# Reading a nanobody interface on a glyoxalase

The surface this nanobody covers is a largely polar patch on a glyoxalase from Actinomycetes: one face of a helix with exposed aspartates, plus the neighbouring strands and loops. Every structure and binding change here comes from computation, and none has been measured.

Target sequence: MSSELRPKLLVSDADSAIDFYTQALGAELILRIADDHGVVNHAELTLDSVVFALAQSVEEWGWNDPESVGGSPVLIMLTVSDPDATVGHMVKHGAELVIPVDNRPYGKRQGRVKDPFGHLWVISGEPR

Starting nanobody: EVQLVESGGGLVQAGGSLRLSCVASGITISDRPMAWYRQPPGNERDWVATIGNSWTTYADSVKGRFTVSRDNAKNTLYLQMNSLEPEDTATYYCWDRKLRIWGQGTLVTVSS

Predicted starting complex, target first:
């Protein structure tokens, strides 16, 4: 038996976030649960073998998105085969480049982007 | 000015079909998810369906009977409603969450 960790990203607009992650990362929407008012309480996206979740922020529950609180306390590390292409796709679809992709002294090729919902991503791969 | 204008509502017998349209101006509907809601008489608005870039989702009560689609060239959102039931009677609205804008609605009445 092994542990599994699935981050659940809080966003101000869940459906727009689904569109972003499907377009920019090639993720696939596998589950979307909304209440009668259309508020998405849970959605799941798969990216290769990885599953992550998202939900609409709900202030009453303390579910705050990064932009509403002025930043994110979390860096999401994503390992990909081509960090240059992945960062390029994310920026093309509206992410902000924070740190350009480059070879790092610790032996990885990495860049950092902020997605349109304020979540911070470290896109990592092997050096060229 | 951003406007969403629904049309195509009317009186229809149970088991019938109806297609609603929502013409958008001031926004490009292909750039964002778009949704249909409905407000039955005397009740709150309920979510009906959402269409995104490569996905659609439906409320359980309409799944299999309703189809959301859009024509990007006409900047128009559609709701095809089949096998209509009296409980589908409502004012139907299109919704742009990004700008938090509703249309004015189109009334659908399903008679038994």
């Amino acid at each position: 038996m092994s542990s599994e960790l699935r981050p659940k990203l809080l966003v101000s607009d869940a459906d727009s976030a689904i569109d972003f992650y499907t377009q920019a990362l090639g993720a696939e929407l596998i589950l979307r649960i909304a209440d009668d008012h259309g508020v998405v309480n849970h959605a799941e996206l798969t990216l290769d073998s990885v599953v992550f979740a998202l939900a609409q922020s709900v202030e009453e529950w303390g579910w705050n998105d990064p932009e509403s609180v002025g930043g994110s306390p979390v860096l999401i590390m994503l390992t990909v085969s081509d960090p240059d292409a992945t960062v390029g796709h994310m920026v093309k679809h509206g992410a902000e480049l924070v740190i350009p992709v480059d070879n790092r002294p610790y032996g990885k090729r990495q860049g950092r982007v902020k997605d349109p919902f304020g979540h911070l991503w470290v896109i990592s791969g092997e050096p060229r | 000015e951003v406007q969403l204008v629904e049309s195509g509502g009317g009186l229809v017998q149970a088991g019938g079909s109806l297609r609603l349209s929502c013409v958008a101006s001031g926004i490009t509907i292909s750039d964002r998810p778009m949704a249909w809601y409905r407000q039955p008489p005397g009740n709150e608005r309920d979510w009906v369906a959402t269409i995104g870039n490569s996905w659609t989702t439906y409320a359980d009560s309409v799944k299999g009977r309703f189809t959301v689609s859009r024509d990007n060239a006409k900047n128009t959102l559609y709701l095809q409603m089949n096998s209509l039931e009296p409980e589908d009677t409502a004012t139907y609205y299109c919704w742009d969450r990004k700008l938090r804008i509703w249309g004015q609605g189109t009334l659908v009445t399903v008679s038994s």

Numbering runs sequentially along each chain, without an antibody scheme. In the starting model, the binder's P33 (CDR1), N53 and W55 (CDR2) sit on the helix around target D19. Binder T57 rests against target R32, binder R97 (CDR3) meets target D13, and the framework holds the target's D36–G38 loop.

All substitutions are in the binder. Each candidate is built on, and compared with, the best design so far, which I call the incumbent.

## The CDRs along the helix and its edges

The first candidate is G52Y+K98Y, and its predicted effect on target engagement is a large reduction. G52 in CDR2 only grazes target D19, and K98 in CDR3 has no persistent contact. The variant has no reliable docked position, so its new contacts are unknown. A tyrosine may not fit where glycine lies close to the helix, though the pair cannot be separated.

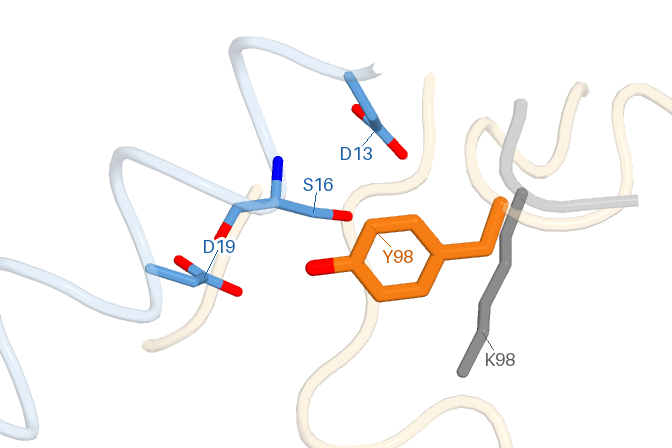
K98Y overlaid on the incumbent's pose near target D13, S16 and D19, with the old side chain gray, the new one orange and target residues blue. The close-ups each come from a single predicted structure, whose polar contacts are dashed; the text counts only contacts that most of the models share.

Predicted binding after S54P+R97Y deteriorates sharply. S54 in CDR2 brushes target T22 and R97 lies against target D13, but the variant finds no settled placement. Tyrosine removes a positive charge beside an aspartate, while proline restricts the CDR2 backbone. Either could be responsible.

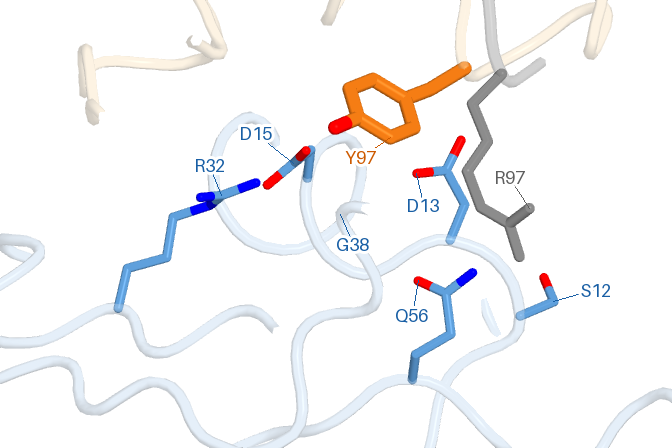
R97Y overlaid on the incumbent's pose, with target S12, D13, D15 and Q56 among the residues drawn.

The P33F+T57L form is predicted to perform far worse than the incumbent. P33 nestles against target D15, S16 and D19, and T57 against target R32. No dependable complex emerges after the change. Both replacements put larger hydrophobic groups against charged surface, which plausibly buries those charges without giving them partners.

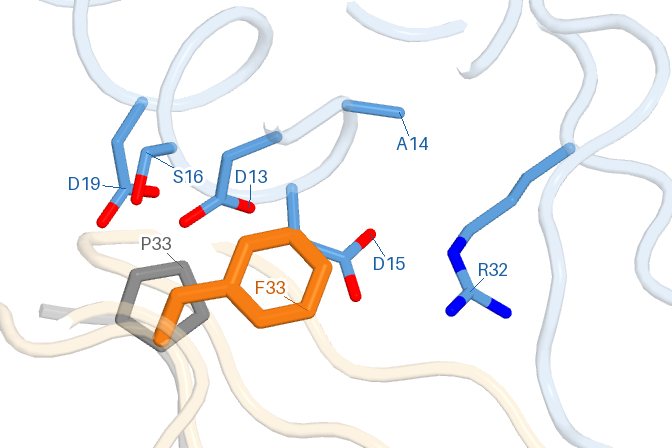
P33F overlaid on the incumbent's pose near target D15, S16 and D19.

R32K+R97Y yields a binder expected to grip the target much less firmly. The binder's own R32, in CDR1, only skims target D19, and lysine preserves its charge. R97Y again takes the cation away from target D13, and again the docking is uncertain. That recurrence makes R97Y the likelier culprit.

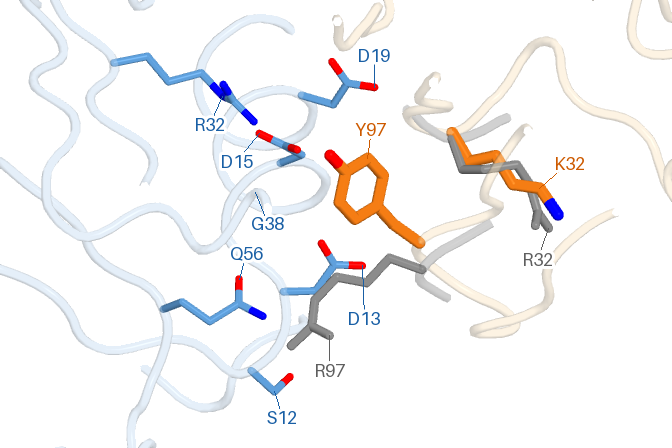
R32K and R97Y overlaid on the incumbent's pose, with target D13 and D19 among the residues drawn.

## The helix face around target D19

With P33S+T50S, the model predicts much looser binding. T50 in CDR2 has only marginal contact with target D15 and R32, whereas P33 sits directly on the helix. The variant cannot be placed with confidence. Since both a smaller and a larger residue at 33 now accompany a loss, proline's particular shape and rigidity may be what matters.

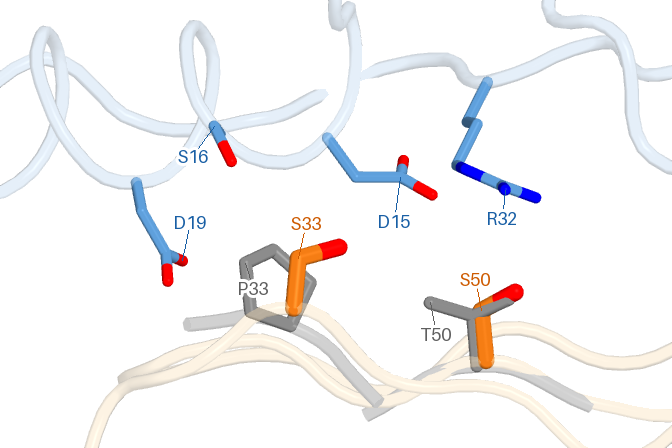
P33S and T50S overlaid on the incumbent's pose near target D15, S16, D19 and R32.

For N53Q+K98G, computed engagement falls far below the incumbent's. N53 hydrogen bonds to the side chain and backbone of target D19, also bonds to target T22, and leans on target Q23. No clear binding mode survives. Glutamine keeps the amide but carries it one carbon farther out, probably spoiling that geometry. Glycine at 98 could also loosen CDR3.

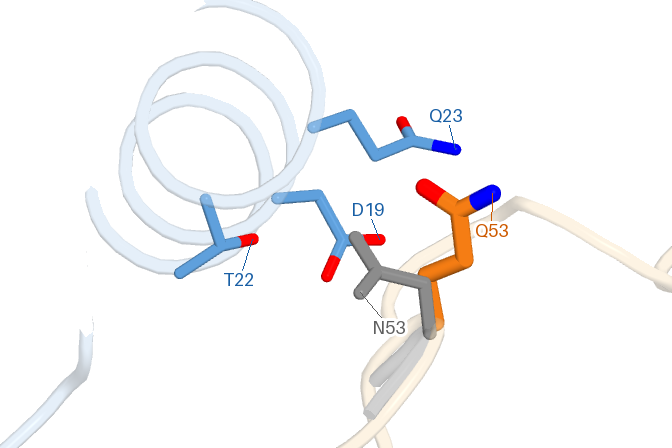
N53Q overlaid on the incumbent's pose beside target D19, T22 and Q23.

After T50A+N53T, modelled binding drops steeply, and the variant's position on the target is unresolved. Alanine removes a hydroxyl from a residue with little contact. Threonine at 53 is still polar, but its short, branched side chain seems unlikely to reproduce the amide's bonds across target D19 and T22.

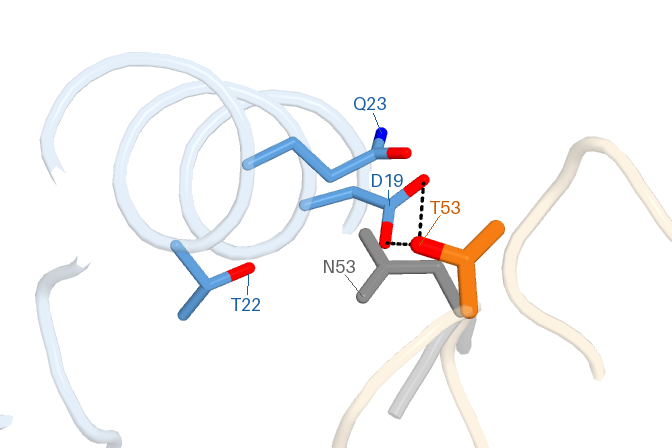
N53T shown with target D19, T22 and Q23.

Against the target, G52A+S54R is expected to fare far worse than the incumbent. The original residues make only glancing contact with target D19 and T22, respectively, and the variant has no trustworthy pose. Even a methyl at 52 may crowd the helix or disturb a turn that needs glycine, although the long arginine at 54 is an alternative explanation.

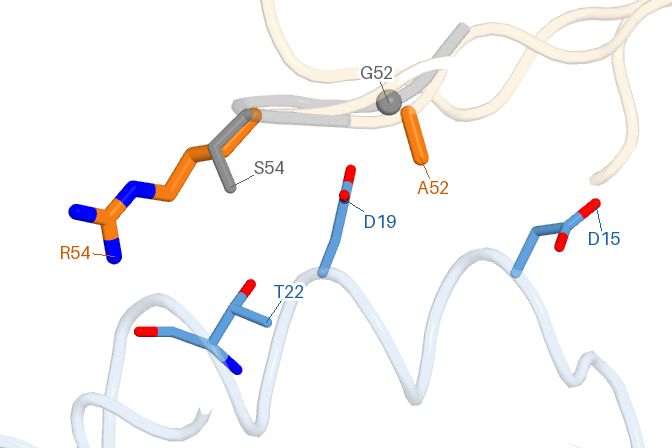
G52A and S54R overlaid on the incumbent's pose near target D15, D19 and T22.

## From CDR3 back to the helix

R97K+L99A gives a binder predicted to hold the target more firmly. K97 keeps arginine's contact with target D13 and adds a hydrogen bond to target Q56. Position 99, also in CDR3, has no lasting contact as leucine or alanine. The new bond may help, but so may an indirect effect of A99 on the loop. Both substitutions enter the new incumbent.

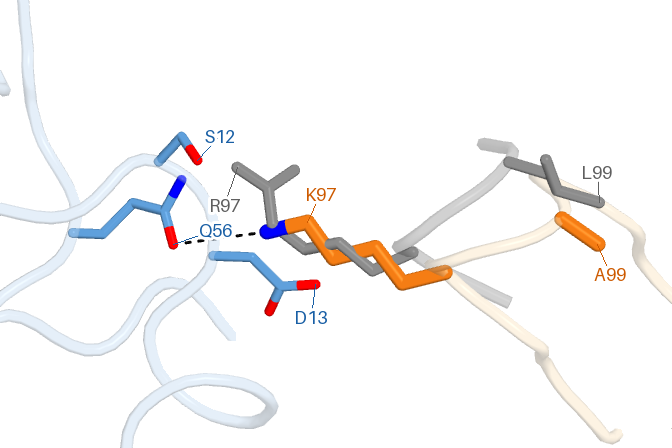
R97K and L99A shown with target S12, D13 and Q56.

As for R32Y+P33S, the prediction is far weaker binding than the incumbent's. This CDR1 pair removes a positive charge near target D19 and the proline ring resting on target D15, S16 and D19. The model cannot settle on a complex. P33S has now accompanied a large loss with different partners, which strengthens the case for proline.

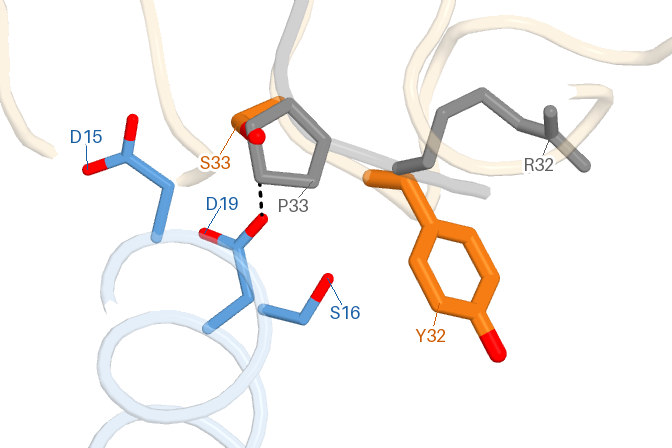
R32Y and P33S shown with target D15, S16 and D19.

The computed effect of P33Y+N53K on engagement is a large decrease, with no reliable docking. Both positions contact the helix directly in the incumbent. Lysine might look attractive beside target D19, but it is long and cannot accept hydrogen bonds as asparagine's amide does. Tyrosine, like phenylalanine, probably fits proline's niche poorly.

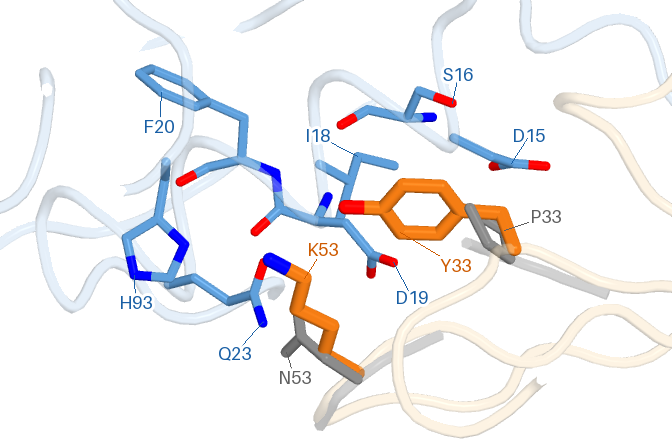
P33Y and N53K overlaid on the incumbent's pose near target D15, S16, D19 and Q23.

Binding after G52R+S54H is predicted to worsen greatly. Light contacts with target D19 and T22 give way to an undetermined pose. Tyrosine, alanine and arginine at 52 have each appeared in a large loss, which suggests there is no room for a side chain, whatever its charge. Each came with a second substitution, so this remains an inference.

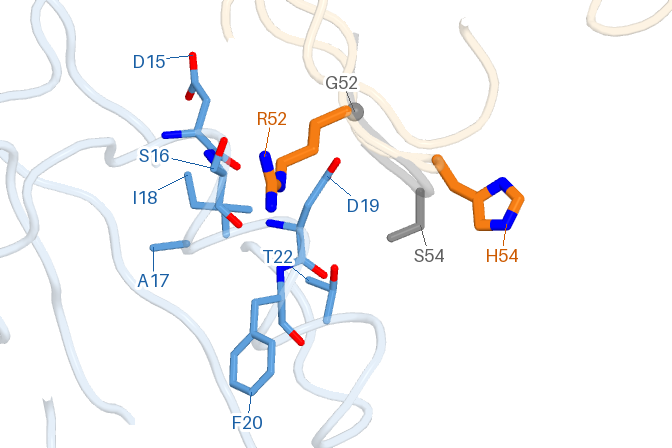
G52R and S54H overlaid on the incumbent's pose, with target D19 and T22 among the residues drawn.

The R32K+N53G form performs far below the incumbent in the model. Here the contacts can still be read. Binder K32 skims target D19 just as arginine did. G53 keeps its backbone hydrogen bond to D19 but loses asparagine's other bonds to target D19 and T22, along with the contact with target Q23. This is the clearest sign that the N53 side chain matters.

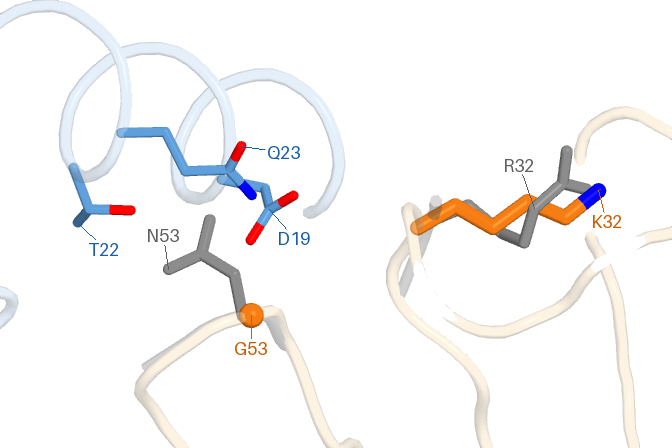
R32K and N53G shown with target D19, T22 and Q23.

## The flanks of CDR2 and the loop at target D13

S54Q+T57S yields a binder with a firmer predicted grip. Q54 brushes target T22 as lightly as serine did. S57 stays against target R32 and gains a hydrogen bond to it, while binder W55 now also contacts that arginine. Dropping threonine's methyl may let the hydroxyl and the tryptophan approach more favorably, though T57S is not tested alone. Both substitutions join the incumbent.

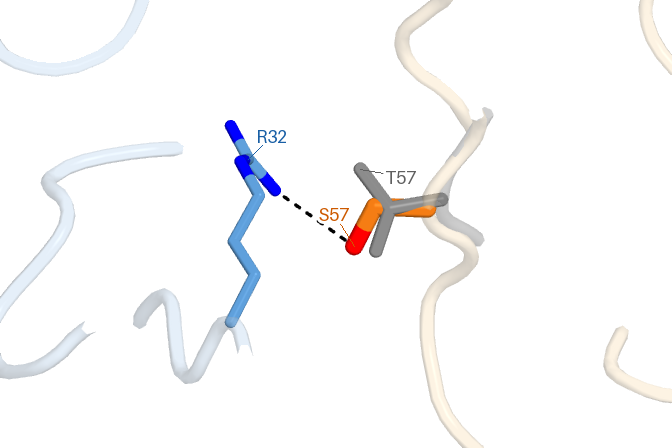
T57S shown with target R32.

With T50Y+K97Y, the expected result is much looser binding. In this incumbent, T50 lies at the fringe of target D15 and R32, and K97 rests against target D13. The variant has no convincing placement. A ring at 50 may crowd the interface, and tyrosine at 97 once more removes the charge facing the aspartate.

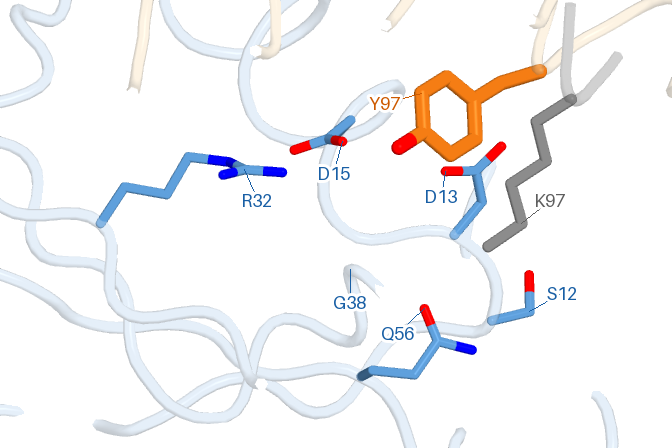
K97Y overlaid on the incumbent's pose, with target S12, D13, D15 and Q56 among the residues drawn.

For Q54T+K97R, predicted engagement improves on the incumbent. T54 remains in slight contact with target T22. Where lysine simply rests against target D13, the restored arginine forms a salt bridge with it and hydrogen bonds to the backbone of target S12. A guanidinium group is well suited to bridging such partners. The starting arginine makes neither interaction, so its changed surroundings may matter, though the contacts do not show how. Both substitutions are kept.

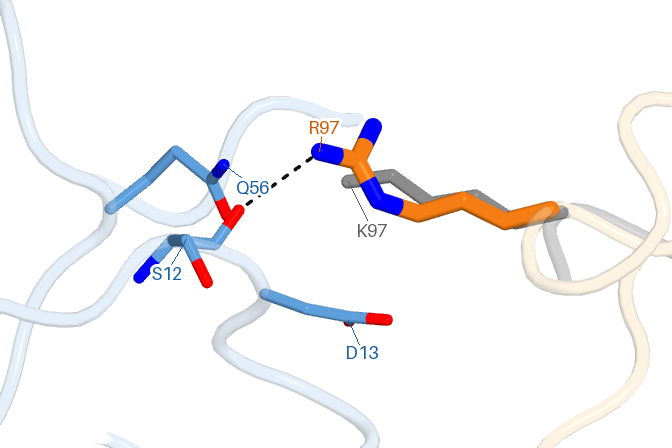
K97R shown with target S12, D13 and Q56.

## The interface as a whole

That last candidate is the best overall. Its net changes are S54T+T57S+L99A, since position 97 returns to arginine. It is predicted to bind far better than the starting nanobody, with moderate confidence in the modelled interface.

Final nanobody: EVQLVESGGGLVQAGGSLRLSCVASGITISDRPMAWYRQPPGNERDWVATIGNTWTSYADSVKGRFTVSRDNAKNTLYLQMNSLEPEDTATYYCWDRKARIWGQGTLVTVSS

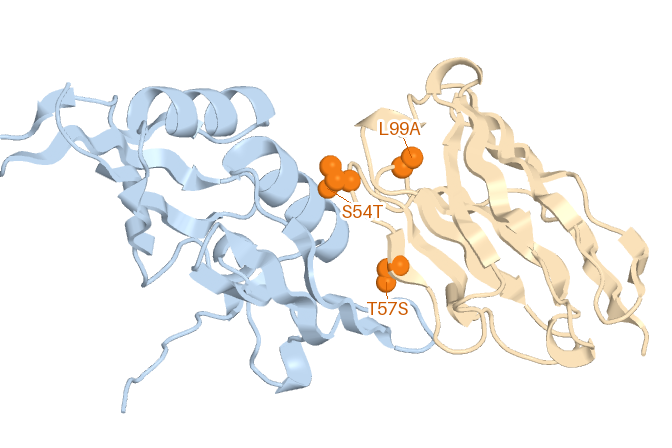
The whole final complex, with the target pale blue, the binder pale orange and side chains that differ from the start as orange spheres.

The predictions favor a compact, precisely fitted center on the helix. That means proline at binder position 33 against target D15, S16 and D19, glycine at 52, and asparagine at 53, which in the final model hydrogen bonds to target D19, T22 and Q23. Binder W55 covers target D15, I18, L29 and R32 and bonds to D19. In the framework, Y37 holds target H37, while W47 contacts target A34 and G38 and pairs its backbone with target D36. These three aromatics are never varied, so their support comes from contacts alone.

Around that center, the predictions favor a small hydroxyl side chain at 57 for target R32 and a positive charge at 97 for target D13, with arginine in the best design. Position 54 accepts neutral polar serine, glutamine or threonine, and 99 accepts alanine.

They disfavor replacing P33, G52 or N53, putting tyrosine at 97, and adding hydrophobic bulk against this charged surface. Candidates that change binder R32, T50 or K98 also fare badly, but always alongside another suspect substitution. Because all substitutions come in pairs, the warnings that recur with different partners deserve the most weight.